Side-chain recognition between a minibinder and an Abi family protein

The target was an Abi family protein from Gammaproteobacteria, possibly a single domain of it.

Target sequence: MKFTKSPLTIEQQICLLKDRGMAIEDEALAAHYLKHLNYYRLCAYWLPFEQDHANHHFRDGTSFQAVLNLYIFDRELRLLCLIPSI

The binder was a three-helix miniprotein of 92 residues.

Starting design: GISRKVLKRFRELIAEGQKKIAEVKKEMKNGSPEEQEIIVNKPILEQKEKFLELISDPEFPEEWKKIILERLERIIKFIDESMRRAEEILSQ

The site centered on a helical stretch of the target, from Gln65 to Ile83, where Leu70, Phe73, Leu77 and Leu80 lay among polar residues such as Asn69 and Glu76. Beside it were the target's Tyr33, Pro48 and Phe49 and a loop running from Arg59 to Ser63. Every structure and outcome described here was computed, and none was measured.

1. The first candidate was Q18V+F78L. In the binder's first helix, Gln18 only grazed target Leu77 and Cys81, while Phe78, in the third, rested against target Tyr33, Leu68 and Ile72. The calculation strongly disfavored the pair, and the starting design was kept. No reliable binding arrangement emerged, so neither new contacts nor the share of each substitution could be established.

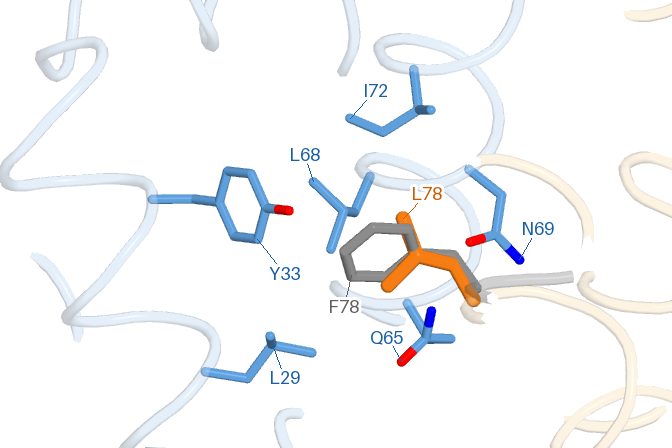
F78L near target Tyr33, Leu68 and Ile72, with the old side chain gray, the new one orange and target residues blue. The close-ups each come from a single predicted structure, whose polar contacts are dashed; the discussion ignores those that don't recur across predictions.

2. I21L altered a first-helix isoleucine that lay against target Leu70, Phe73 and Asp74. By the score it was about level with the starting design, which was retained. Leucine reached the same target residues, suggesting that this largely nonpolar patch accepted either branching pattern.

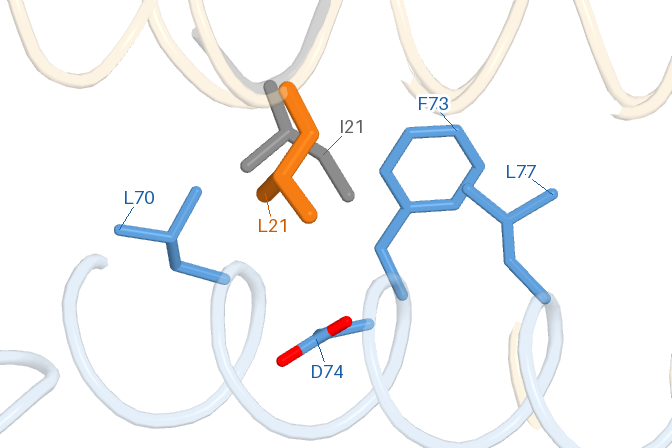
I21L beside target Leu70, Phe73, Asp74 and Leu77.

3. L52E+F78N combined a change at second-helix Leu52, which had no lasting target contact, with replacement of the ring that touched target Tyr33, Leu68 and Ile72. This candidate was superior by the score and became the best design so far, carrying both substitutions forward. Glu52 also stayed clear of the target, while Asn78 formed a hydrogen bond to target Tyr33. An amide may have suited the tyrosine's hydroxyl, but neither substitution was tried alone, so the gain could not be assigned.

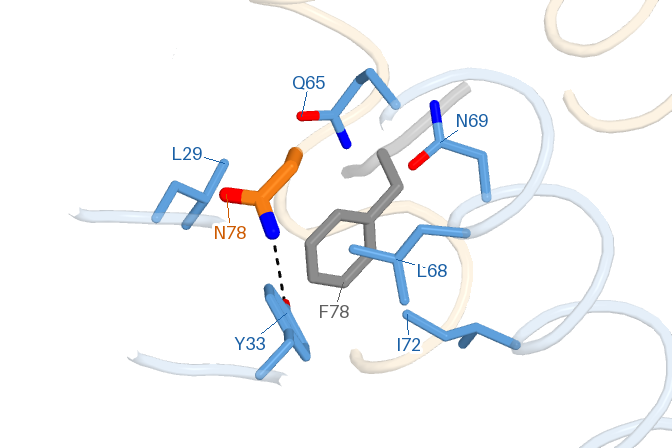
F78N with target Tyr33, Leu68, Asn69 and Ile72.

4. W64F+R71L changed the third helix, where Trp64 covered target Ile83 and Pro84, and Arg71 formed a salt bridge with target Glu76 while leaning on Leu80. The pair proved far inferior by the score and was dropped. Phe64 contacted target Ile83, Ser85 and Ile86, and Leu71 lay against target Glu76, Leu79 and Leu80. Placing a hydrocarbon where a positive charge had met the carboxylate was a plausible cost, as was losing the tryptophan's hold on Pro84.

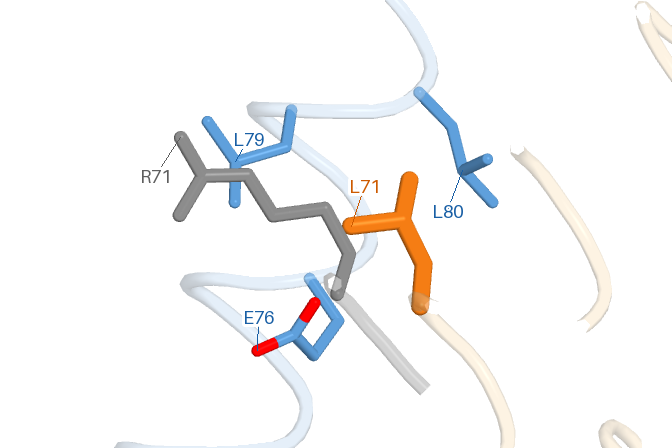
R71L beside target Glu76, Leu79 and Leu80.

5. In L7M+I79L, the original first-helix Leu7 rested on target Pro84, and third-helix Ile79 just reached target Asn69. The calculation showed no real preference, and the pair was not adopted. Met7 made only glancing contact with the proline, whereas Leu79 sat more fully against the asparagine. These small changes may have been unimportant or may have offset each other.

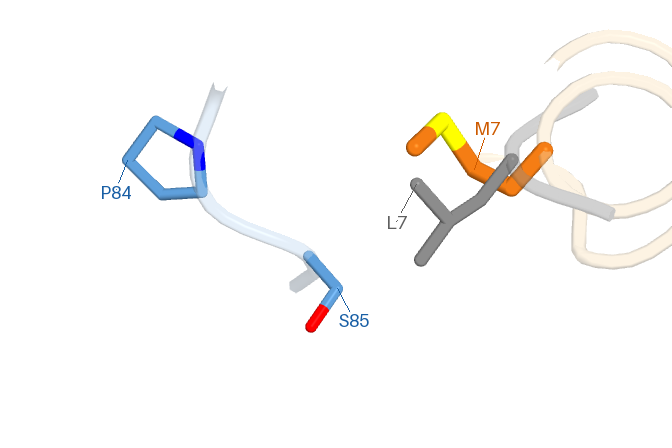
L7M near target Pro84 and Ser85.

6. R74F replaced a third-helix arginine that lay against target Glu76. It was disfavored by the calculation and set aside. Phenylalanine touched the same glutamate, but a neutral ring probably complemented an acidic side chain less well than arginine had, even without a steady salt bridge.

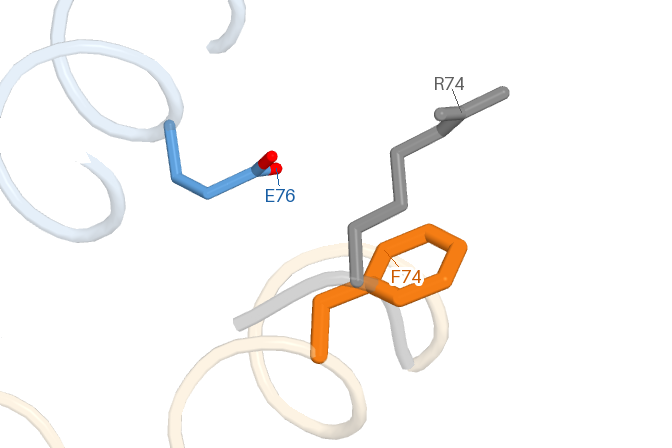
R74F next to target Glu76.

7. I14L+Q18N involved first-helix Ile14, in contact with target Leu80 and Cys81, and Gln18, at the fringe of target Leu77 and Cys81. The candidate was inferior by the score and was not kept. Leu14 preserved the isoleucine's contacts, and Asn18 brushed only Leu77. Farther away, binder Asn78 lost its hydrogen bond to target Tyr33. The modest local changes offered no clear explanation.

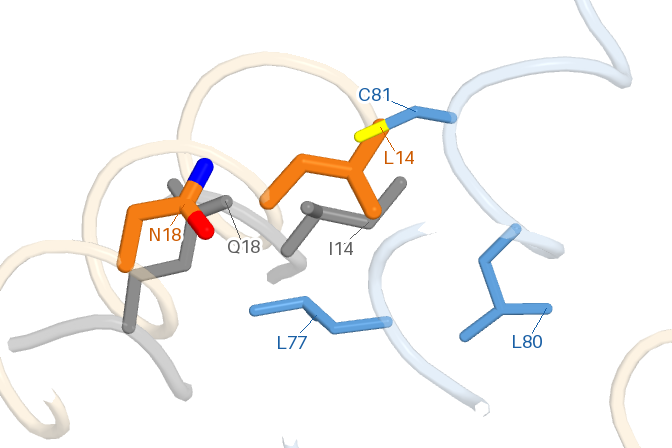
I14L+Q18N facing target Leu77, Leu80 and Cys81.

8. F10Y added a hydroxyl to a first-helix ring that sat on target Leu80 and Pro84. The score was essentially unmoved, so phenylalanine stayed. Tyrosine retained both contacts and made a hydrogen bond to the backbone of target Leu80. The shared ring was probably what mattered, and the new bond may only have repaid the cost of taking the hydroxyl out of water.

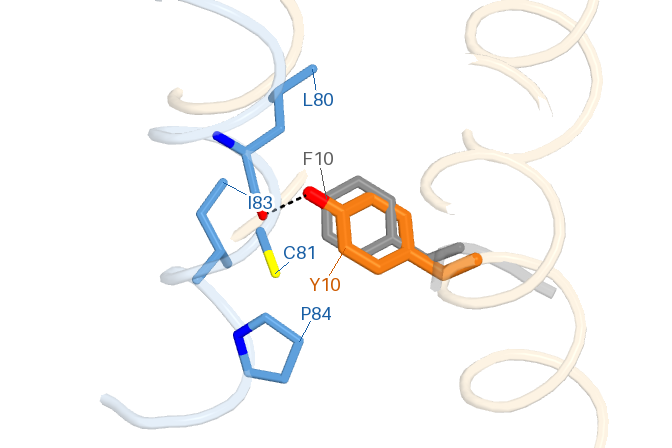
F10Y among target Leu80, Cys81, Ile83 and Pro84.

9. The next candidate was K29D+E37Y. Lys29, in the loop after the binder's first helix, touched target Arg59 and bonded to it through the backbone. Second-helix Glu37 formed a hydrogen bond with target Ser63 and lay against Gln65 and Ala66. The calculation disfavored the pair, which was discarded. Asp29 made no persistent contact, despite a charge opposite to the arginine's. Tyr37 still bonded to Ser63 but left Gln65 and Ala66, and either loss could have contributed.

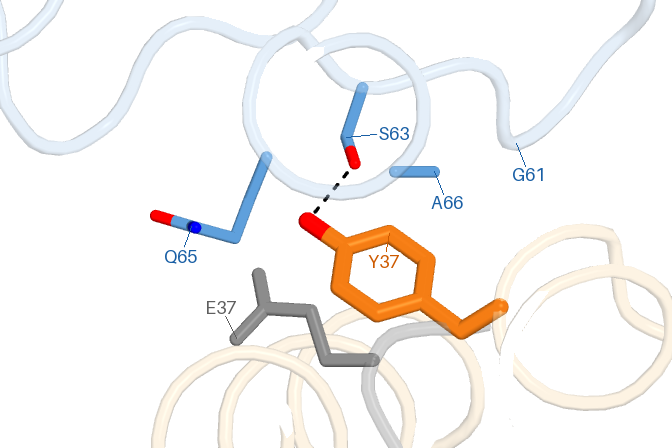
E37Y near target Gly61, Ser63, Gln65 and Ala66.

10. F10D returned to the binder ring resting on target Leu80 and Pro84. The result was far inferior by the score, and Phe10 was retained. The model no longer settled on a trustworthy complex. Since tyrosine had been tolerated, the likely problem was exchanging a broad ring for a short, charged group on a hydrophobic surface.

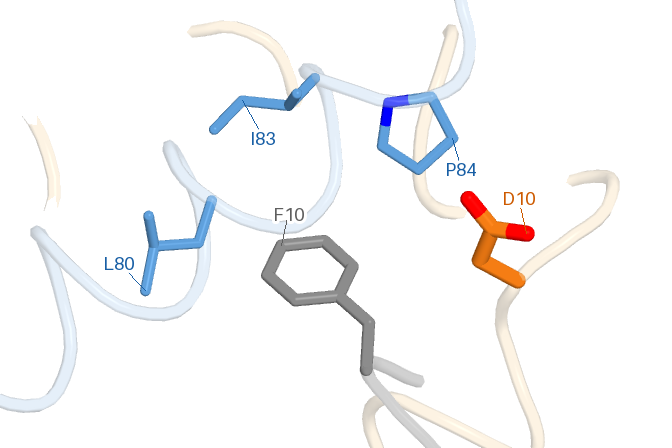
F10D, with the variant laid onto the earlier design's pose, near target Leu80, Ile83 and Pro84.

11. E37Q removed the charge from the binder glutamate that bonded to target Ser63 and touched Gln65 and Ala66. The calculation rated it about equal to the best design so far, and it was not taken up. Glutamine kept these contacts and added a hydrogen bond to target Asn69. Length and hydrogen bonding therefore seemed more relevant here than charge.

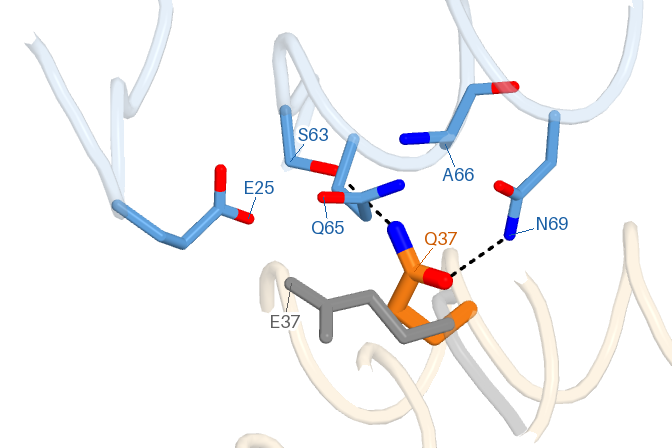
E37Q with target Ser63, Gln65, Ala66 and Asn69.

12. I75L concerned a third-helix isoleucine lying on target Phe73 and Glu76. It was neither superior nor inferior by the score to any clear degree, and isoleucine remained. Leucine kept Phe73 and traded Glu76 for target Ile72, while the neighboring binder Arg74 also left Glu76. The surface appeared to accommodate either aliphatic shape.

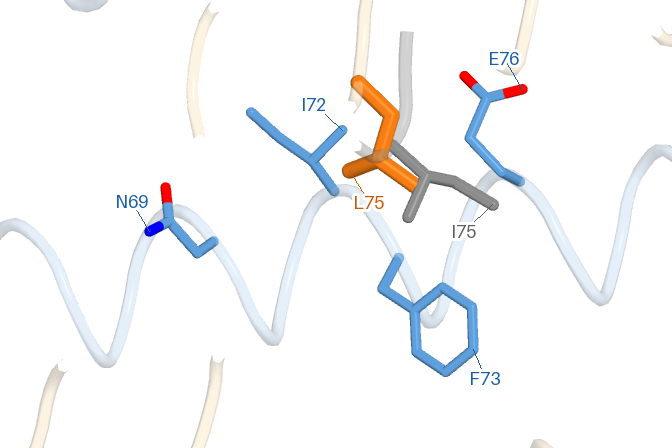
I75L beside target Asn69, Ile72, Phe73 and Glu76.

13. G31Y introduced a side chain at a binder loop glycine that made only slight contact with target Arg59. This substitution was disfavored by the calculation and left behind. Tyrosine came no closer to a firm contact, and nearby binder Pro33 and Gln36 lost their packing against target Ser63 and Thr62, respectively. The large ring may have disturbed the loop without supplying anything in return.

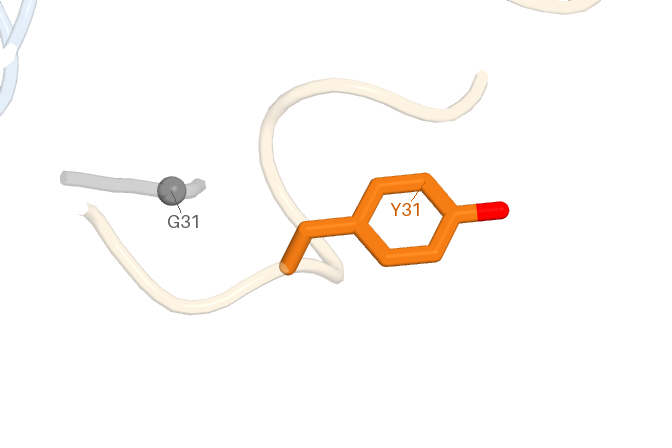
G31Y, with the old binder laid onto the new pose and no target residue near enough to be drawn.

14. G31V altered the same binder glycine at the edge of target Arg59. The calculation favored it, and it joined L52E+F78N in the best design so far. Val31 formed a backbone hydrogen bond to Arg59. Binder Pro33 shifted onto that arginine, and binder Lys25 and Met28 gained contact with target Pro48. Because the new bond came from the main chain, the benefit was probably conformational: compact, beta-branched valine may have set the loop in a way that neither flexible glycine nor bulky tyrosine did.

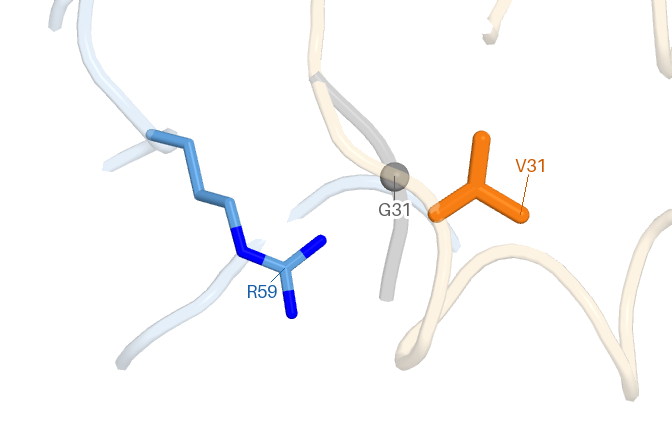
G31V beside target Arg59, with the old binder laid onto the new pose.

15. K25M replaced a first-helix lysine that stretched across target Tyr45, Pro48 and Leu70. By the score it was inferior, and lysine was kept. Methionine touched the same residues, so local packing did not explain the decline. Contacts shifted along the target loop, where binder Pro33 left Arg59 and Gly61 for Asp60, but their part in the result was uncertain.

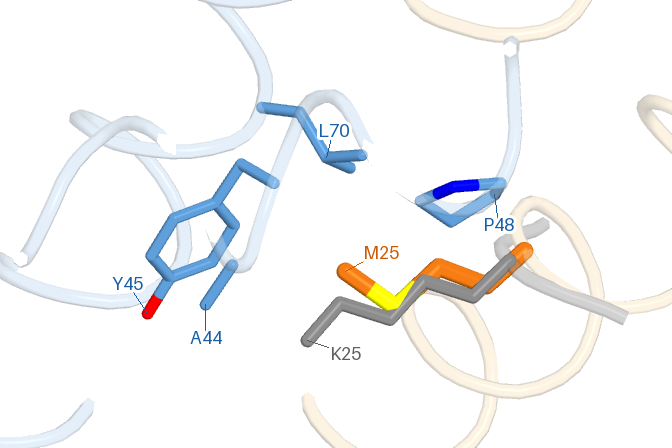
K25M against target Ala44, Tyr45, Pro48 and Leu70.

16. V6A+L69K changed Val6 in the first helix and Leu69 in the third, neither of which steadily touched the target. The calculation barely distinguished it from the best design so far, which stood. Ala6 and Lys69 likewise made no sustained contact, consistent with positions that had little role in recognition.

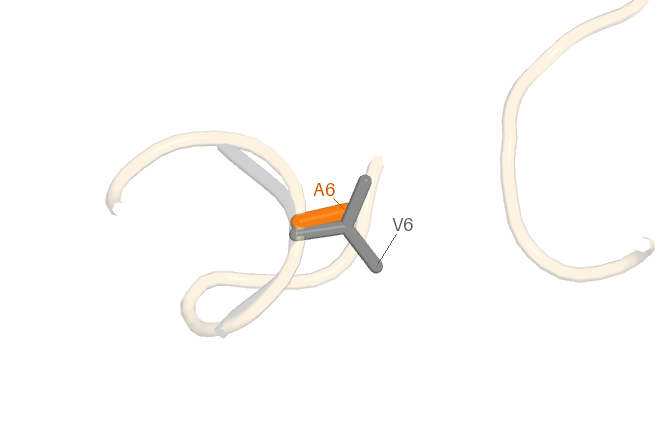
V6A, with no target residue within drawing range.

17. Q36A shortened a second-helix glutamine that lay against target Phe49 and Thr62 and formed hydrogen bonds to Thr62 and the backbone of Ser63. It was heavily disfavored by the calculation and was not adopted. Alanine touched only target Gly61, and binder Lys29 lost its backbone bond to target Arg59. Glutamine had probably anchored this region, its methylene groups supplying packing and its amide pairing with the target loop.

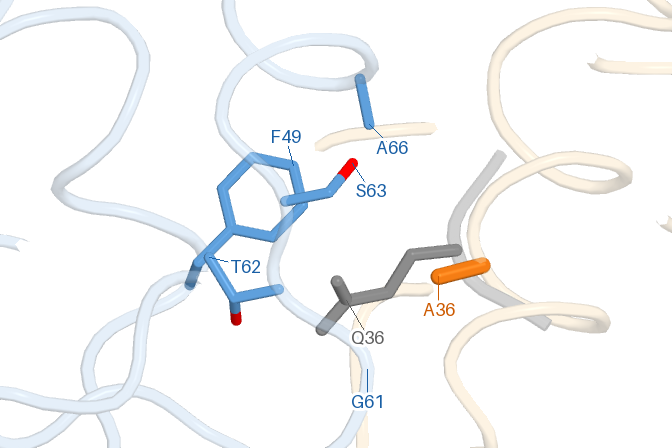
Q36A near target Phe49, Gly61, Thr62, Ser63 and Ala66.

18. F51Y placed a hydroxyl on a second-helix ring that contacted target Leu77 and Leu80. The score showed it to be far inferior, and phenylalanine stayed. Tyrosine held Leu80 but lost Leu77 and formed no hydrogen bond to the target. Unlike the hydroxyl at binder position 10, this one was probably stranded in nonpolar surroundings or forced the ring aside.

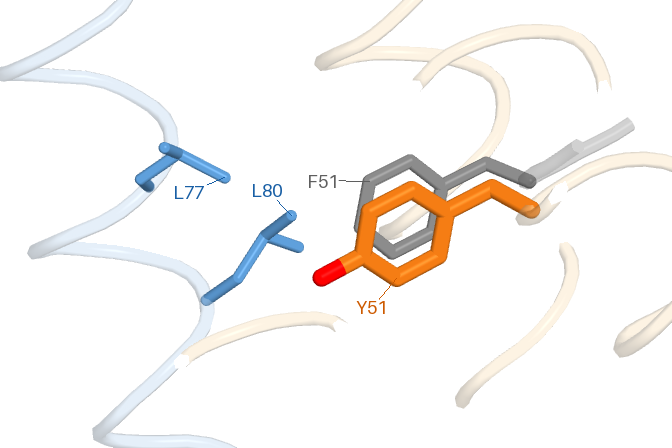
F51Y against target Leu77 and Leu80.

The best design overall was candidate 14, carrying G31V+L52E+F78N. It was far superior to the starting design by the score, and its interface was predicted with confidence.

Final design: GISRKVLKRFRELIAEGQKKIAEVKKEMKNVSPEEQEIIVNKPILEQKEKFEELISDPEFPEEWKKIILERLERIIKNIDESMRRAEEILSQ

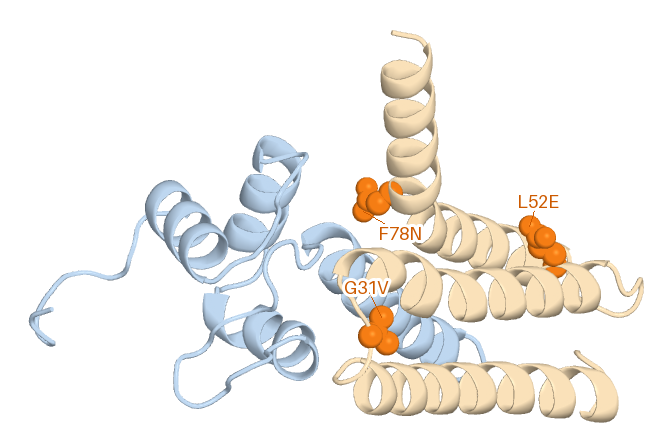
The whole final complex, with the target pale blue, the binder pale orange and side chains that differ from the start as orange spheres.

The predictions favored hydrophobic cover over the target's nonpolar strip from Leu70 to Pro84. Binder position 10 worked with phenylalanine or tyrosine, whereas position 51 called for phenylalanine without the hydroxyl. Isoleucine and leucine served about equally at binder positions 21 and 75. Binder Ile14, Trp64 and Ile68 completed the cover, although none was varied alone. Beside target Glu76, the predictions favored arginine at binder position 74 and, less certainly, at 71.

Around the target loop, the favored binder residues were glutamine at 36 for hydrogen bonding, glutamate or glutamine at 37, and valine at 31 with its backbone bonded to target Arg59. Lysine was preferred to methionine at binder position 25. Glu52 and Asn78 were supported only as a pair, and neither held a steady target contact in the final model. The changes to avoid, as predicted, were aspartate at binder position 10, alanine at 36, tyrosine at 31 or 51, and nonpolar replacements for the arginines facing the target's glutamate.